Reshaping a Minibinder Strand and Helix on 7,8-Dihydroneopterin Aldolase

The chemical problem at this site is one of mixed demands. The target, an alphaproteobacterial 7,8-dihydroneopterin aldolase, an enzyme of folate biosynthesis, offers a strand whose backbone can pair with a partner strand. Around it lie greasy valine and isoleucine side chains, several acidic groups and polar loops. A binder must satisfy the backbone, cover the greasy surface and manage the charge, all at once. All structures and binding effects described here are computed predictions; none has been measured.

The target sequence is: MNKPTTANVLYSEKMTRPASTHKVFINDLMVDMLIGVYSHEKSTPQPVRLNIEMTVTDPLAPLADNYKNVVCYETISNHITNMAKSEHVNLVETLAEKVAAICLANERVSLVKIKVEKLNAIKNTTSVGVEIIRGRPQVS

The starting minibinder, the first reference, is: DETTYYKAVMELDDGSELTMYFEKGSNLADVEFEDNGETSYFEFNLDSGYYSAGASEEKANLAKELYKALQ

In the starting model, the binder's first strand runs beside target residues T126 to E131, with backbone hydrogen bonds from K7, V9 and E11. The loop residue D13 holds N124 and T126. The binder's helix places L66 and L70 over target V92, V128 and V130, A69 against I122, and K68 against Y38, while Q71 bonds to the backbone of V37.

The first variant is Y6->F/L66->A, and it is predicted to be severely damaging. In the reference, strand residue Y6 lies against target E93 and I132 and hydrogen-bonds to E97, while helix residue L66 covers V128. The variant adopts a different pose, with F6 against K14 and A66 without a steady partner. Phenylalanine lacks the hydroxyl and alanine much of the greasy surface, a likely but unseparated pair of losses. The reference stays.

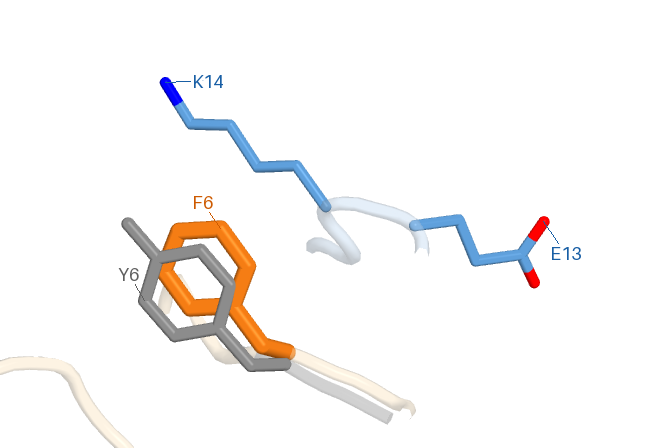
Y6->F near target residues E13 and K14, with the old side chain in gray, the new one in orange and the target in blue. The close-ups each come from a single predicted structure, whose polar contacts are dashed; some don't hold up in repeat predictions, and the text doesn't count them.

Next comes L12->K/L70->Y, predicted to diminish binding greatly. L12, late in the first strand, only brushes N124, T125 and T126; helix residue L70 sits against V92, G129 and V130 and bonds to the backbone of V92. The model gives no reliable placement for the variant, so its new contacts cannot be read. A bulkier, more polar tyrosine may suit L70's greasy setting poorly, but lysine at 12 could share the blame. The reference is unchanged.

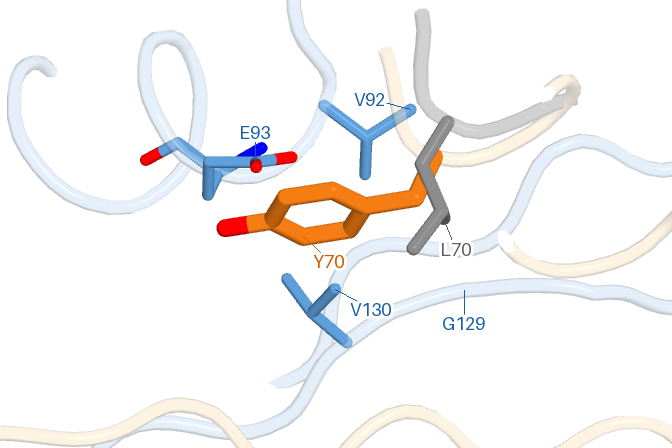
L70->Y laid onto the earlier pose, near target residues V92, E93, G129 and V130.

The variant T3->I/A69->E is also predicted to be highly damaging. T3, in the binder's leading loop, has no steady contact at first, whereas helix residue A69 touches I122 and makes a backbone hydrogen bond to K118. The pose changes: I3 meets R17 and A19, and E69 turns to the binder's own V9. Glutamate's charge and size probably fit poorly beside I122, though the paired mutation leaves this unproven. The reference is kept.

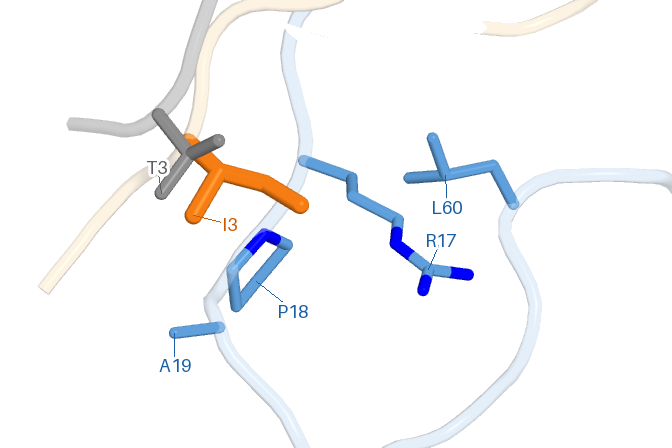
T3->I in the new pose, near target residues R17, P18, A19 and L60.

With A8->G/K68->E, binding is predicted to fall sharply. Strand residue A8 makes slight contact with G129 and V130, and helix residue K68 rests on Y38. No dependable pose emerges to show what replaces them. Glycine is more flexible than alanine and may loosen the strand, but the reversed charge at 68 is an equally open explanation. The reference carries on.

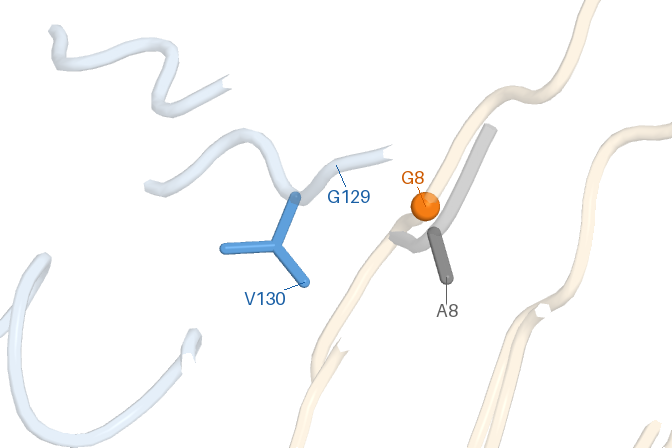
A8->G laid onto the earlier pose, near target residues G129 and V130.

The variant K7->Y/E65->Q is predicted to be strongly damaging. Strand residue 7 keeps its backbone hydrogen bonds with E131, and helix residue 65 still grazes I122. The listed contacts therefore do not explain the drop. The reference remains in place.

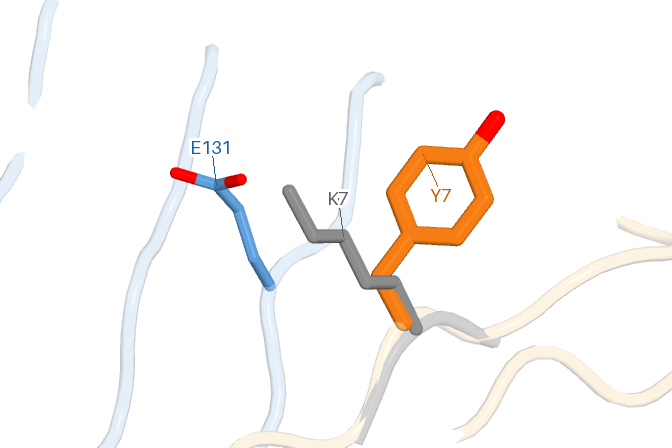
K7->Y beside target residue E131.

E11->A/E65->A is predicted to boost binding, and it becomes the new reference. In the first strand, E11 sits close to target E117, a like charge, while its backbone bonds to T126 and S127. A11 keeps those backbone bonds and removes the acidic side chain, so relief of repulsion is a reasonable inference. A65 still only grazes I122, and its share of the gain is unknown.

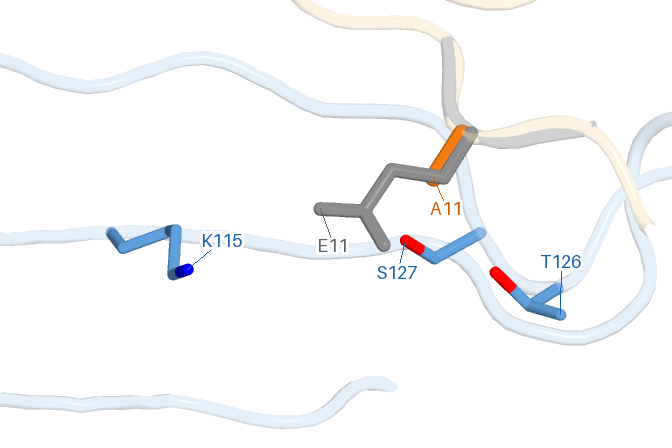
E11->A near target residues K115, T126 and S127.

On this new reference, L12->D/A69->S is predicted to be severely damaging. L12 again starts with light contact to N124, T125 and T126, and A69 with its K118 bond and I122 contact. The variant's placement is too uncertain to read. Both replacements add polarity where the reference has nonpolar side chains, which may be the problem, but neither is tested alone. The reference does not change.

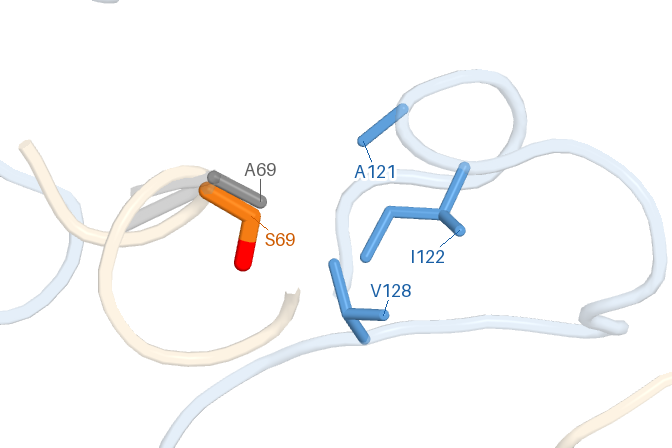
A69->S laid onto the earlier pose, near target residues A121, I122 and V128.

L12->G/A65->S is predicted to diminish binding, by a clear but less drastic margin. G12 still brushes N124, T125 and T126, and S65 still grazes I122, so the contacts do not show a cause. Glycine's flexibility in a strand is one possible reason. The reference is retained.

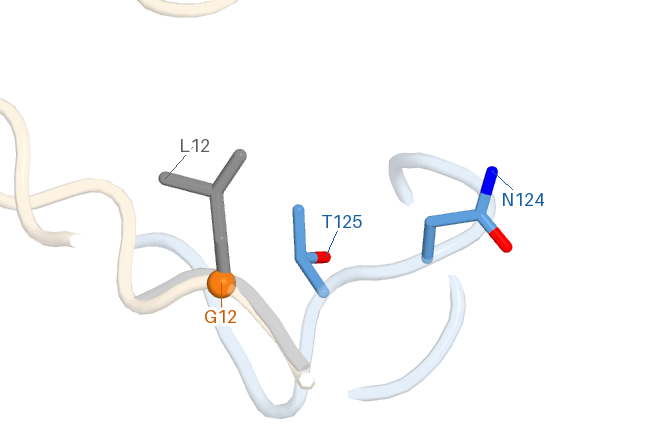
L12->G near target residues N124 and T125.

The variant A11->E/A69->E is predicted to be highly damaging. E11 gains a salt bridge with K115 and a hydrogen bond to T126, but again lies near E117. E69 pairs with K118 yet approaches E41, another like charge. The pose shifts, and Q71 loses its backbone bonds with V37. The new attractions apparently do not repay the repulsion and the shift. The reference stands.

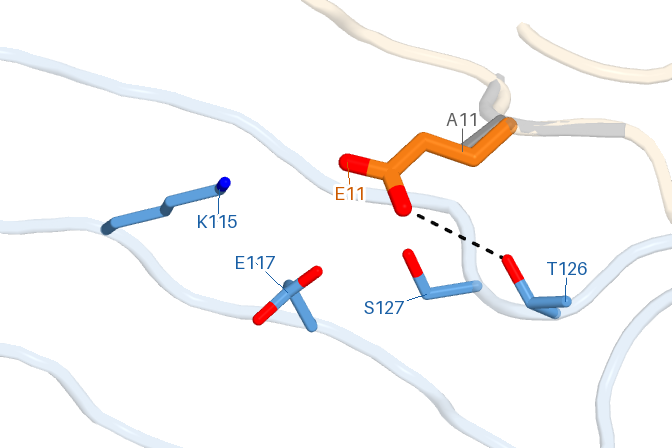
A11->E near target residues K115, E117, T126 and S127.

For A11->G/D13->Y, the prediction is a large loss of binding. G11 retains the backbone bonds to T126 and S127. In the loop, D13 had backbone bonds with N124 and a side-chain bond to the backbone of T126; Y13 loses both, touches N124, T125 and T126, and bonds to the backbone of T125 instead. Y6 also gains contact with V130. Losing aspartate's bonds plausibly matters, though glycine at 11 may contribute. The reference is not replaced.

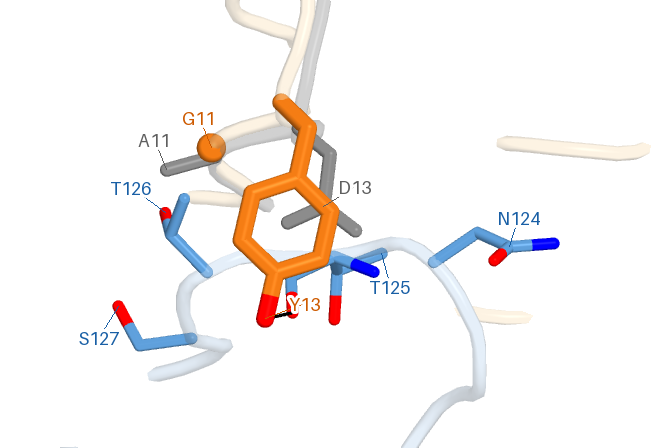
D13->Y and A11->G near target residues N124, T125, T126 and S127.

Y5->W/A65->S is predicted to be tolerated, with binding about the same. Strand residue 5 touches R134 only lightly as either tyrosine or tryptophan, and residue 65 is equally marginal at I122. Little contact changes, which fits the neutral result. It also hints that A65->S is not the main harm in the earlier L12->G pair. With no gain, the reference is carried forward.

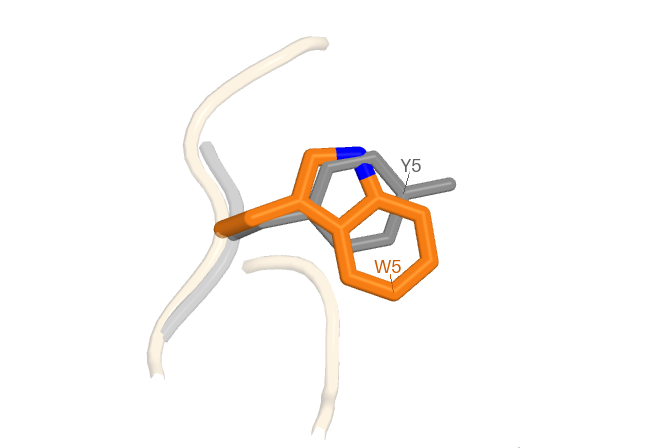
Y5->W, with no target residue close enough to be drawn.

The variant M10->L/A11->E is predicted to diminish binding severely. In the first strand, L10 meets T125 and V128 just as M10 did. E11 gains a hydrogen bond to T126 but returns to the neighborhood of E117, this time without a salt bridge. Repulsion is again a likely cost, while any penalty from leucine remains unseparated. The reference holds.

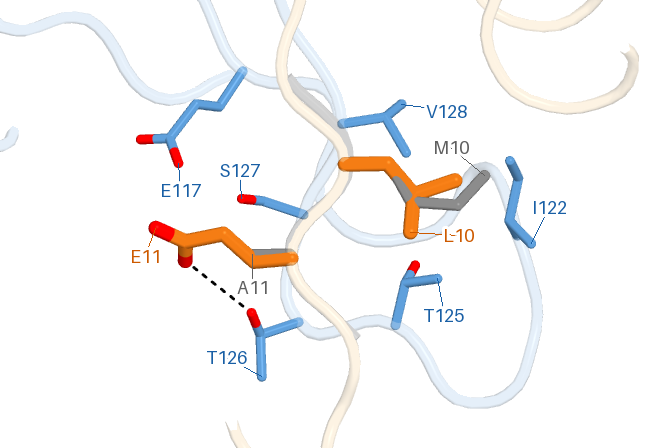
A11->E and M10->L near target residues E117, I122, T125, T126, S127 and V128.

K7->L/F22->I is predicted to be advantageous and becomes the new reference. L7 gives up a salt bridge with E131 but keeps the backbone bonds and rests against that residue. On the second strand, I22 loses F22's slight contact with E93. Elsewhere, Y5 gains a backbone bond to R134, Y6 reaches V130 and L70 reaches V128, while Y6 loses its E97 bond and I132 contact. The added greasy contacts may outweigh the lost polar ones, but the two mutations are not separated.

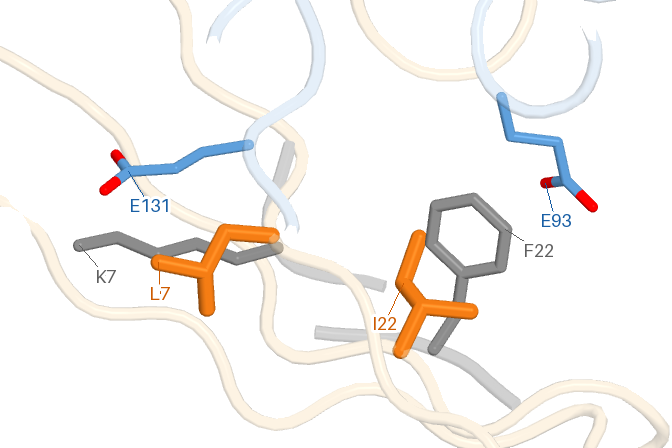
K7->L and F22->I near target residues E93 and E131.

L7->K/M10->L is predicted to be strongly damaging. K7 recovers the salt bridge with E131, L10 keeps the contacts with T125 and V128, and L70 loses V128. The recovered charge pair evidently does not compensate, perhaps because greasy contact is lost. M10->L could add to the harm. The reference is untouched.

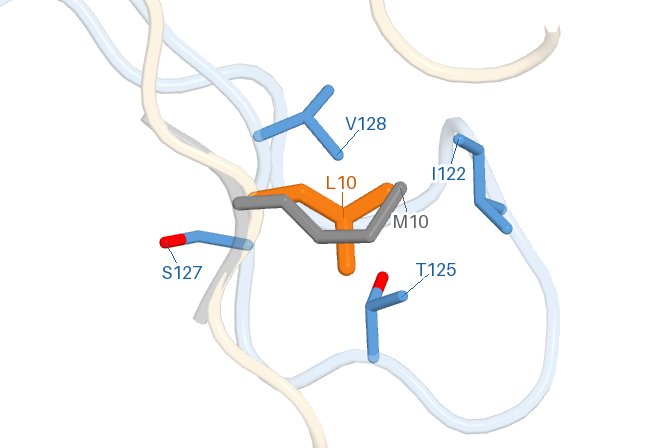
M10->L near target residues I122, T125, S127 and V128.

With K68->S/A69->I, binding is predicted to drop steeply. The reference has K68 on Y38 and A69 at K118 and I122, but the variant yields no pose firm enough to compare. Serine is shorter than lysine and isoleucine bulkier than alanine, so lost reach and crowding are both possible. The reference stays as it is.

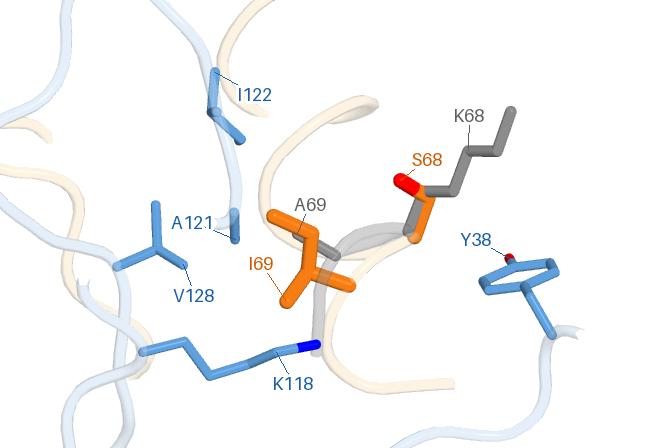
A69->I and K68->S laid onto the earlier pose, near target residues Y38, K118, A121, I122 and V128.

The variant K68->S/A69->E is predicted to be damaging, though less severely. S68 has only faint contact with Y38. E69 gains a salt bridge with K118 and touches A121 and I122, but lies near E41. L70 loses its backbone bonds with V92 and its V128 contact, and Q71 loses V37. Disturbance at the helix end, perhaps from the like charge, fits this result. The reference is again retained.

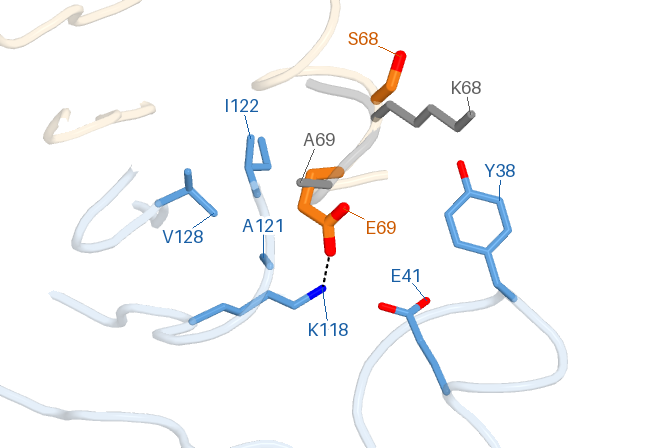
A69->E and K68->S near target residues Y38, E41, K118, A121, I122 and V128.

The best design overall is therefore the K7->L/F22->I variant, which also carries E11->A/E65->A and is predicted to bind better than the start: DETTYYLAVMALDDGSELTMYIEKGSNLADVEFEDNGETSYFEFNLDSGYYSAGASEEKANLAKALYKALQ

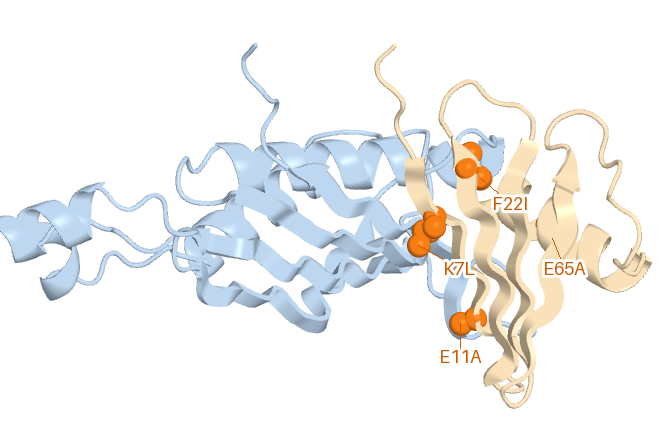
The whole final complex, with the target in pale blue, the binder in pale orange and the side chains that differ from the start as orange spheres.

What the predictions favor at this target is a first strand that keeps its backbone bonds along T126 to E131, with side chains chosen to suit each neighbor. Position 7 favors leucine over lysine, and tyrosine fares badly there, always with a second mutation present. Position 11 favors small, uncharged alanine; both returns to glutamate, near E117, are damaging, and glycine fails alongside D13->Y. The loop's D13 seems worth keeping for its bonds to N124 and T126. M10 and L12 are also best left alone, since every variant that changes them is worse, though never in isolation.

On the helix, L66 and L70 supply greasy cover for V92, V128 and V130, and K68 reaches Y38. A69 is best kept small and nonpolar: serine, isoleucine and glutamate all appear in losing pairs. Positions 5 and 65, with marginal contacts, look more forgiving. Above all, avoid acidic side chains near E41 and E117, and do not assume that a new salt bridge or hydrogen bond will pay for a disturbed fit.